A nanobody on a clostridial SCP2 domain, one variant at a time

The target is an SCP2 sterol-binding domain-containing protein from Clostridia, possibly one domain of a longer chain. Proteins of this family are known for binding sterols and other lipids. The binder is a nanobody of 117 residues. Every structure and binding effect described here is computed, not measured, and whether any of these designs really binds is unknown.

Target sequence: MTYEQVVAKVKAKFADADASSIEGTQAIQINLEGKNVEGIFYIEAKDGKVNVEPYDYHDNWATVTIAPTNLLKILDGKLDPAAAYAADKVVINGSADAVMRILKLAK

Starting nanobody: DVQLVESGGGVVQPGGSLRLSCVASGYTVSRLSVGWYRQAPGKEREKVAHIYTRGQTTYADSAKGRFTISRDESKNTVYLQMNSLRPEDTAAYYCRAYFMDDDDSYWGQGTLVTVSS

Folding the sequences together gives this model.
């Protein structure tokens, strides 16, 4: 699985996401770390929608370091994000609440 | 195969400082998640600090404000700068390297830190 394939899968999980419960603009940066896949993208909740783009975010509420496989498991509902955080499978610098709010928007 | 060699341990007085070194071979250290762990006698090994491939760092609550993890790619080395040392910091300190999507880890042999008056 390539970086581009990971981003495409993440985009698909948020394509129909409803961010109307999110006040203002809230964003998290994802730093993918894995043996064969590395890269960055952001997930931005803004104007009731979620944008996933392959760039750094300057005013993100949190930075998330995670393996691509664990991120996709979380978005597919196969891995509880709170359990993954407690097990150090999700590393968060900044607002953990923002991470949970945004990841919860995935369909 | 990744190999890790720790150094820089020793005996210091409370309030003193030490810098631990973890020299990696067999792989570029900046492409690994690298952390320092410690184990006091009769206790479980505990995380102290980590540095991730993009430079993000994390610290245990007991280490925040006193310890700094850093990386020198030209020497393929990760450091732990330990300041304001306390007797409860006495432990064997281990370097661990891993890929975040892999269950396997590489460990060094450890370096002993003793903080006593």

Numbering runs sequentially along each chain, so it does not follow an antibody scheme.

The site is mostly the target's β-strands and the loops beside them. It mixes acidic residues (E33, E38, D88), a basic one (K35), and a less polar patch around T65, I66 and V91. In the starting model, the nanobody's CDR2 lies along E33, with T53 hydrogen-bonding to it and Y52 packing on E33, T65 and V91. R54 pairs with target D56. From CDR3, F99 and D101 meet K35 while M100 reaches the less polar patch. Framework K47 forms a salt bridge with D88.

Each variant below is compared with the current lead, which is the starting design until something replaces it.

1. Q: Would ordering Y52G/D101P give me a better binder than I have now? A: No, a much worse binder is predicted, and the lead stays. In the lead, CDR2's Y52 packs on E33, T65 and V91, while CDR3's D101 packs on G34 and K35 and hydrogen-bonds to the K35 backbone. The variant's own pose is too uncertain to read new contacts. Glycine has no side chain to pack and proline has no acid group, so either mutation could plausibly hurt.

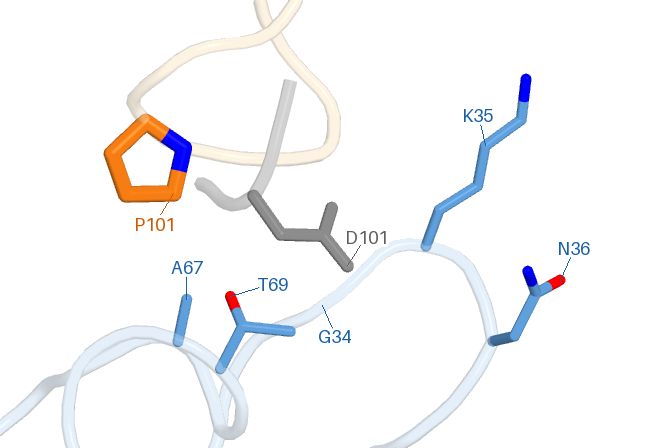
Close-up of D101P laid onto the earlier design's pose, near target G34, K35 and A67, with the old side chain gray, the new one orange and the target's residues blue. Each close-up shows one of several predicted models, with close polar atoms joined by dashes; the discussion ignores those that don't recur across predictions.

2. Q: Does R54W/D101T strengthen the binding of the binder to the target? A: No, binding is expected to get much weaker, so the lead is unchanged. R54, in CDR2, packs on N31 and I40 and forms a salt bridge with D56; D101 holds its place by K35. Both mutations remove a charge that sits near an opposite one, a likely cost. The model gives no dependable placement for the new side chains, and the two effects can't be separated.

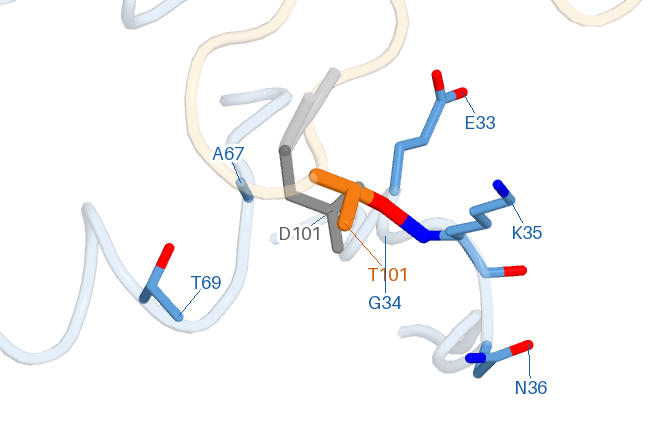
Close-up of D101T, with target E33, G34, K35 and A67 among the residues drawn.

3. Q: Consider T53R. Does it raise, lower, or preserve binding to the target? A: It is predicted to raise it, and T53R becomes the current lead. T53 touches only E33, through backbone and side-chain hydrogen bonds and packing. R53 keeps the backbone bond and the packing, then adds a salt bridge with E38 and a side-chain hydrogen bond to the G34 backbone. A long, positive side chain plausibly suits this acidic stretch. The gain comes even though S33, Y52 and M100 lose their contacts with E33.

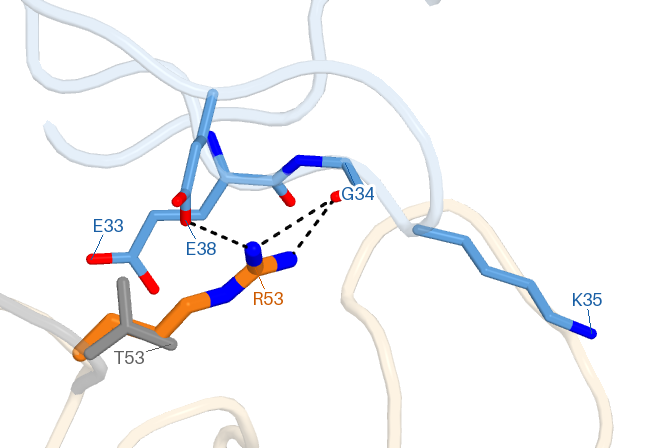
Close-up of T53R, with target E33, G34, K35 and E38.

4. Q: Does the R53Y/M100L variant enhance binding of the binder to the target? A: No, it is predicted to reduce binding sharply, and the lead with R53 stays. Tyrosine can't replace arginine's salt bridge with E38, which may explain part of the drop. M100, in CDR3, packs on T65, and leucine is also nonpolar, so its share is harder to guess. The variant's pose is unreliable, leaving the contacts silent on the matter.

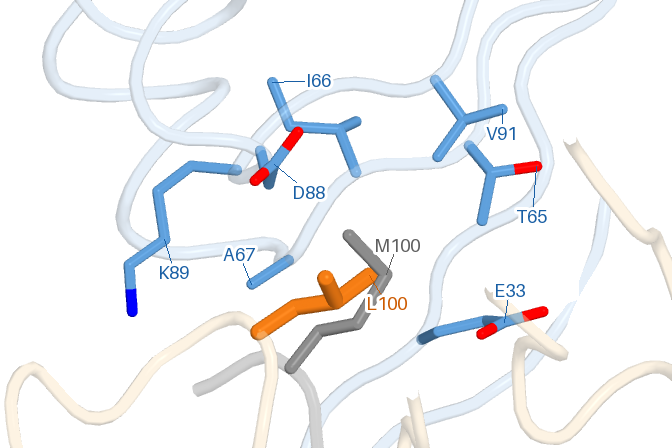
Close-up of M100L, with target T65, I66, A67 and V91 among the residues drawn.

5. Q: Would ordering Q56Y/M100Y give me a better binder than I have now? A: No, a much worse binder is predicted; the lead holds. Q56, at the far side of CDR2, packs on T63 and N93, and M100 packs on T65. Two bulky rings replace two slimmer, flexible side chains, and crowding is a possible reason. Without a trustworthy pose, that remains a guess, and neither mutation can be singled out.

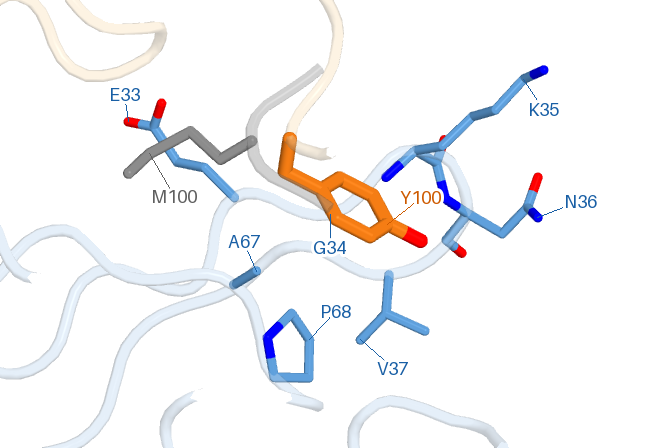
Close-up of M100Y laid onto the earlier design's pose, with target E33, K35 and A67 among the residues drawn.

6. Q: Does Y52N strengthen the binding of the binder to the target? A: No, binding is predicted to get weaker, and Y52 stays in the lead. This mutation is tested alone, so the loss belongs to it. Y52 packs on T65 and V91; N52 gives that up for a hydrogen bond to T65. New contacts appear elsewhere, including S33 to E33 and Y37 to D88, but they don't rescue the prediction. Asparagine is smaller and more polar, probably a poor match for V91.

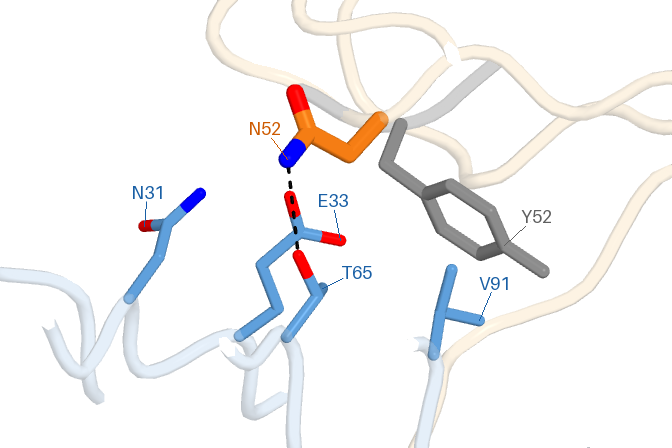
Close-up of Y52N, with target N31, E33, T65 and V91.

7. Q: Consider V29L/R54Y. Does it raise, lower, or preserve binding to the target? A: It is predicted to raise it, so both mutations join T53R in the current lead. V29 in CDR1 has no steady target contact, and neither does L29. At position 54 the change is visible: arginine's salt bridge with D56 goes, while tyrosine still packs on N31 and I40, adds packing on E33 and G39, and hydrogen-bonds through its side chain to the G39 backbone. An aromatic ring with a polar end seems to fit here, though V29L is not ruled out as a contributor.

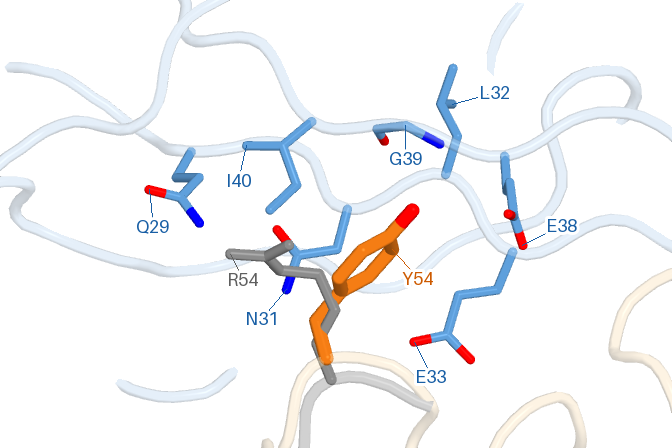
Close-up of R54Y, with target N31, E33, E38, G39 and I40 among the residues drawn.

8. Q: Does the R31L/F99L variant enhance binding of the binder to the target? A: No, it is predicted to reduce binding greatly, and the lead stays put. R31, in CDR1, forms a salt bridge with E38; L31 has no steady target contact. L99 still packs on K35, as F99 does. The lost charge pair is the clearest suspect, but swapping an aromatic ring for leucine may also matter.

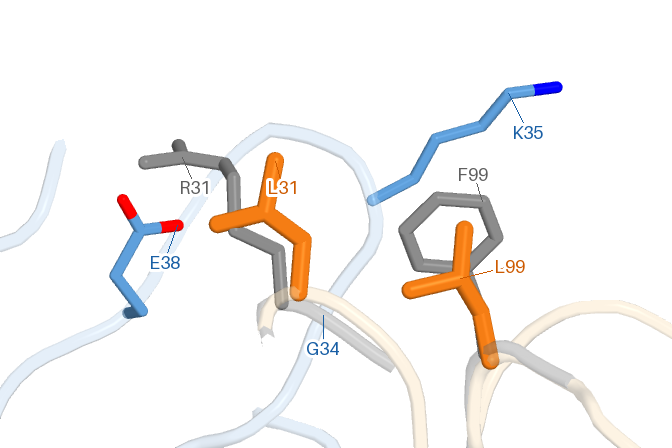
Close-up of R31L and F99L, with target G34, K35 and E38.

9. Q: Would ordering R53T/Y54R give me a better binder than I have now? A: No, a much worse binder is predicted, and the lead keeps R53 and Y54. This variant restores the starting residues at both positions. T53 still bonds to E33 but loses the salt bridge with E38. R54 regains its salt bridge with D56 but loses the packing on E33 and G39 and both of Y54's hydrogen bonds. The D56 pairing apparently doesn't make up for what the lead's pair provides.

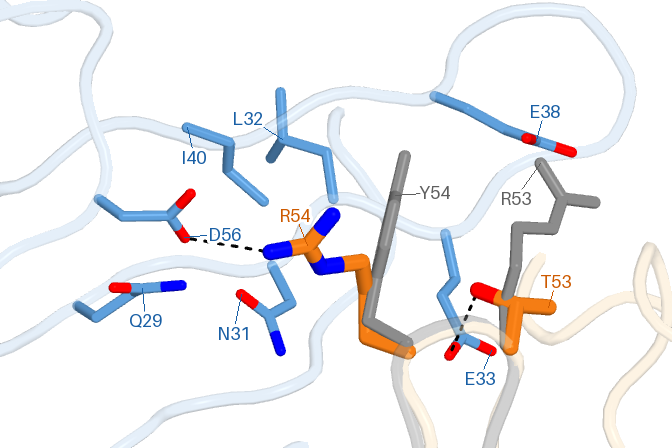
Close-up of R53T and Y54R, with target N31, E33, E38, I40 and D56 among the residues drawn.

10. Q: Does R31T/D101Y strengthen the binding of the binder to the target? A: No, binding is expected to become far weaker; nothing is carried forward. R31 pairs with E38, and D101 packs on G34, K35 and A67 while bonding to the K35 backbone. Each mutation swaps a charged side chain for an uncharged one beside an opposite charge, a plausible cause. The variant's pose is too unsure to show which matters more.

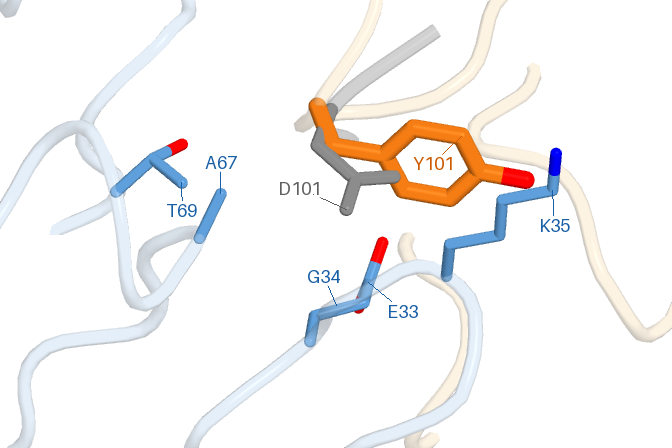
Close-up of D101Y, with target E33, G34, K35, A67 and T69.

11. Q: Consider Y52L/T58N. Does it raise, lower, or preserve binding to the target? A: It is predicted to lower it substantially, so the lead remains. Y52 packs on T65 and V91, whereas T58, also in CDR2, only grazes V91 and N93. Leucine is nonpolar but lacks tyrosine's ring, which may be what the patch misses. No reliable pose supports that, and T58N could share the blame.

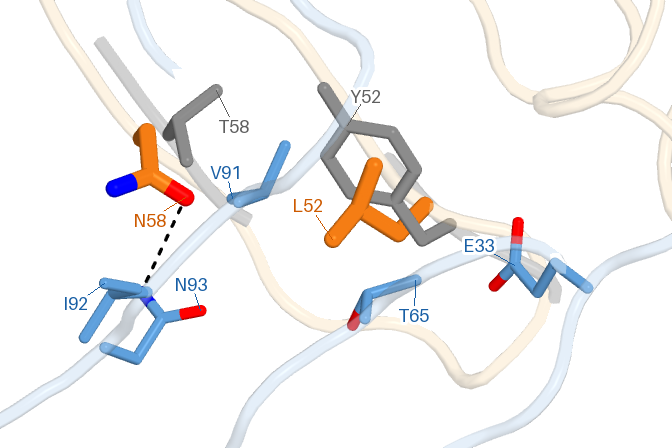
Close-up of Y52L and T58N, with target E33, T65, V91 and N93 among the residues drawn.

12. Q: Does the Y54K/F99A variant enhance binding of the binder to the target? A: No, it is predicted to reduce binding by a wide margin, and the lead is kept. Y54 packs on N31, E33, G39 and I40; F99 packs on K35. Lysine and alanine each remove an aromatic ring, and losing that packing surface is a reasonable explanation. The new contacts can't be read with confidence, nor can the two mutations be told apart.

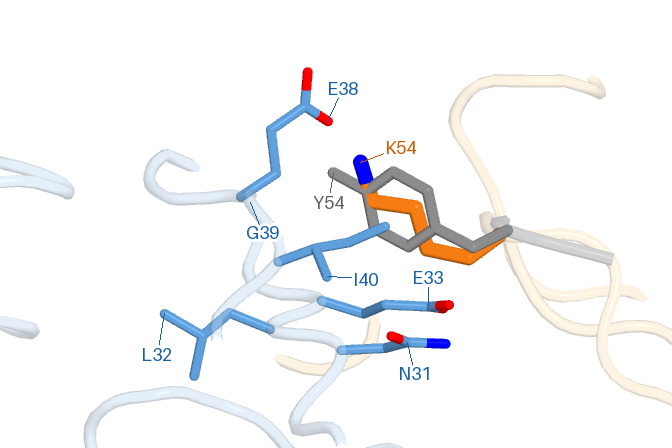
Close-up of Y54K laid onto the earlier design's pose, with target N31, E33, E38, G39 and I40 among the residues drawn.

13. Q: Would ordering Y54T/T58E give me a better binder than I have now? A: No, a far worse binder is predicted, leaving the lead as it was. Threonine is too small to cover all that Y54 packs against, which probably costs something. T58 has only slight contact with V91 and N93, and glutamate brings a negative charge there. The pose is again uncertain, so the split between them is unknown.

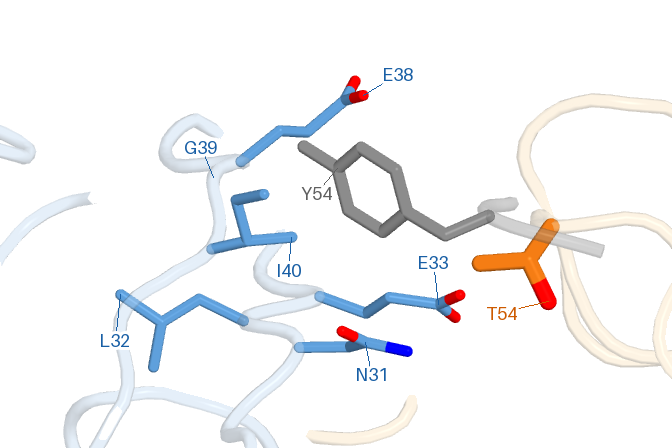
Close-up of Y54T, with target N31, E33, E38, G39 and I40 among the residues drawn.

14. Q: Does S33A/D102E strengthen the binding of the binder to the target? A: Yes, it is predicted to strengthen binding, and both mutations enter the current lead. S33, in CDR1, has only marginal contact with E33, and A33 has none that lasts. In CDR3, D102 hardly meets K35, while E102 forms a salt bridge with it. Glutamate's longer acidic side chain plausibly helps it reach. The gain outweighs lost packing by M100 on I66 and D101 on A67, but S33A's own effect is not isolated.

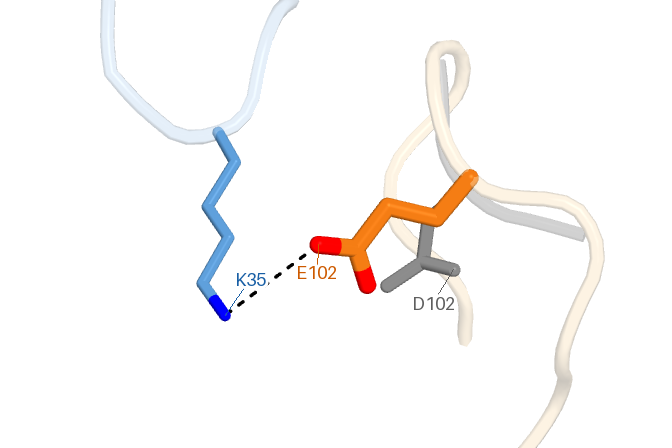
Close-up of D102E, with target K35.

15. Q: Consider R53T/Y54R. Does it raise, lower, or preserve binding to the target? A: It is predicted to lower it heavily, now in the newer lead, which stays. As before, T53 loses the salt bridge with E38, and R54 loses Y54's hydrogen bonds and its packing on E33 and G39. This time R54 doesn't even recover its D56 salt bridge. The repeat suggests that the R53 and Y54 pair still matters with E102 in place.

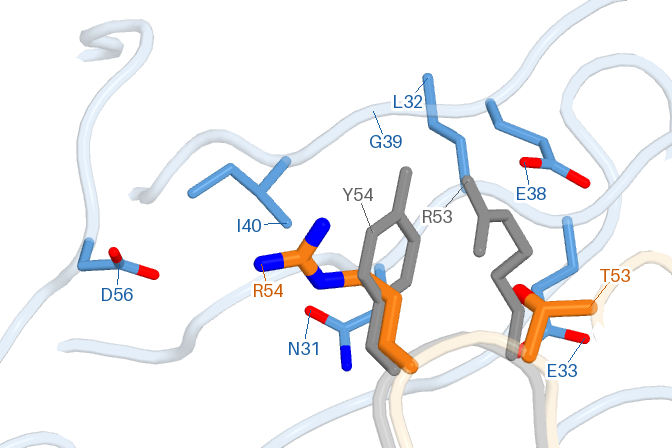
Close-up of R53T and Y54R, with target N31, E33, E38, G39 and D56 among the residues drawn.

16. Q: Does the Y52F/F99W variant enhance binding of the binder to the target? A: No, binding is predicted to be essentially unaltered, so the lead is retained. F52 packs on T65 and V91 just as Y52 does, and W99 still packs on K35. Both positions keep an aromatic ring, which likely explains the tolerance. E102 loses its salt bridge with K35, while M100 and D101 regain packing on I66 and A67.

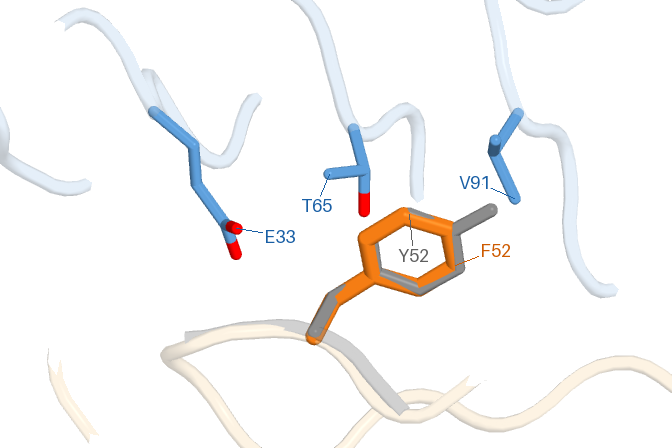
Close-up of Y52F, with target E33, T65 and V91.

17. Q: Would ordering T58Q/D101H give me a better binder than I have now? A: No, a much worse binder is predicted, and the lead stands. D101 packs on G34 and hydrogen-bonds to the K35 backbone; T58 has only a light touch on V91 and N93. Histidine lacks aspartate's negative charge, a plausible loss beside K35. The variant's pose is not dependable, and T58Q may contribute.

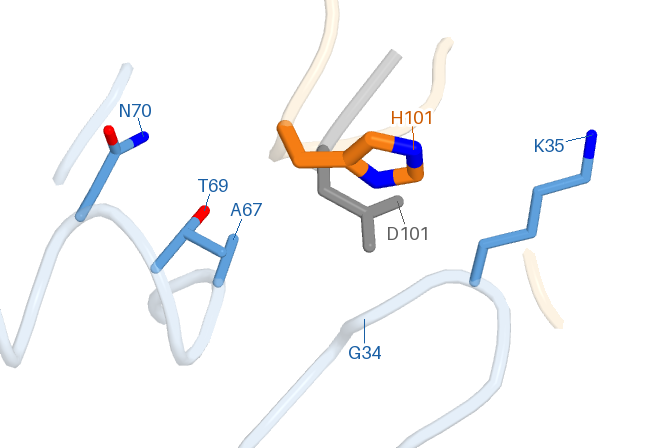
Close-up of D101H, with target G34, K35, A67, T69 and N70.

18. Q: Does Y54A/T57N strengthen the binding of the binder to the target? A: No, binding is expected to get much weaker, and neither mutation is kept. A54 retains the backbone hydrogen bond to E33 but loses all of Y54's packing and its side-chain bond to the G39 backbone. N57 loses T57's backbone bond to N93. New hydrogen bonds from Y37, R53 and Q56 don't offset this in the prediction. Alanine's small size is a likely factor, alongside the change at 57.

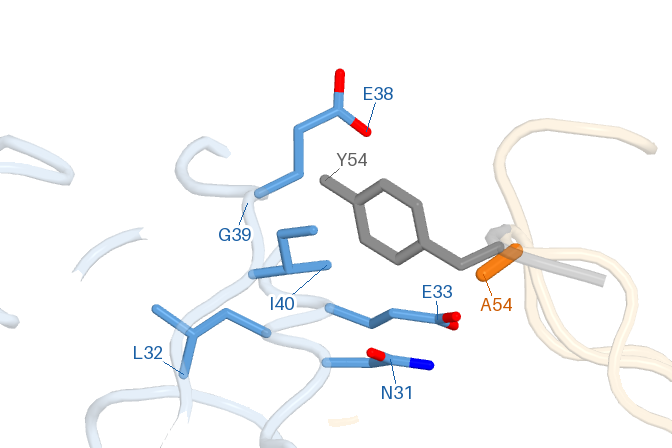
Close-up of Y54A, with target N31, E33, E38, G39 and I40 among the residues drawn.

19. Q: Consider R31N/Y52M. Does it raise, lower, or preserve binding to the target? A: It is predicted to lower it strongly, and the lead is unchanged. The binder's N31 has no steady target contact, so R31's salt bridge with E38 is gone. M52 still packs on T65 and V91. Nearby, Y54 loses its packing on target N31 and its bond to the G39 backbone. Losing the positive charge at 31 is a plausible cause, though methionine also removes a ring.

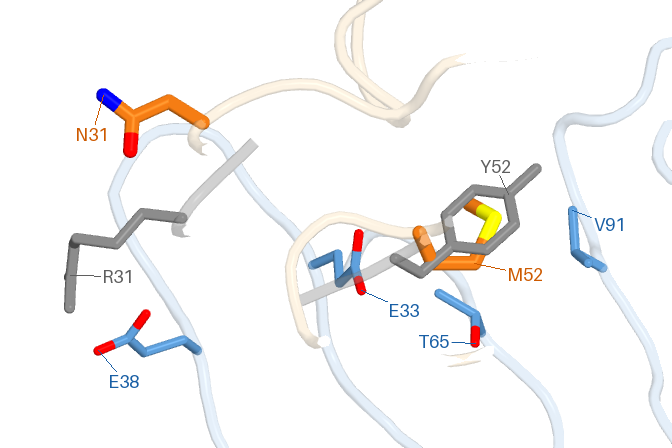
Close-up of R31N and Y52M, with target E33, E38, T65 and V91.

The overall best is the lead from variant 14, carrying V29L, S33A, T53R, R54Y and D102E. It is predicted to bind far better than the starting design.

Final nanobody: DVQLVESGGGVVQPGGSLRLSCVASGYTLSRLAVGWYRQAPGKEREKVAHIYRYGQTTYADSAKGRFTISRDESKNTVYLQMNSLRPEDTAAYYCRAYFMDEDDSYWGQGTLVTVSS

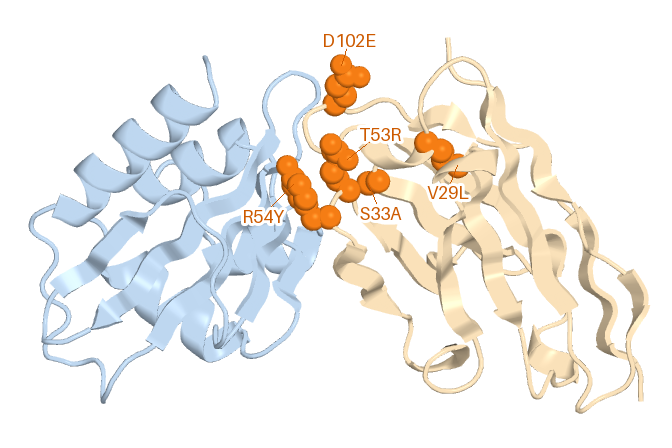
The whole final complex, with the target pale blue, the binder pale orange and the side chains that differ from the start shown as orange spheres.

What does this target want from a binder? The predictions favor positive charge facing its acidic edge: R53 beside E33 and E38, the best-supported gain because T53R is tested alone, and R31 paired with E38. They favor tyrosine at 54, where lysine, arginine, threonine and alanine all do worse, though always with a partner mutation. At 52 they favor an aromatic ring against T65 and V91: phenylalanine is tolerated alongside F99W, and asparagine alone is worse.

Around K35, the favored picture is acid at 101 and 102 with an aromatic at 99. Every replacement of D101 falls far behind, but never on its own. M100 is best left alone, since both leucine and tyrosine coincide with large losses. T58 has little contact, yet each variant that changes it fares badly, so caution is sensible there too. Above all, avoid stripping charge from 31, 53 or 101, or trading the rings at 52 and 54 for small side chains.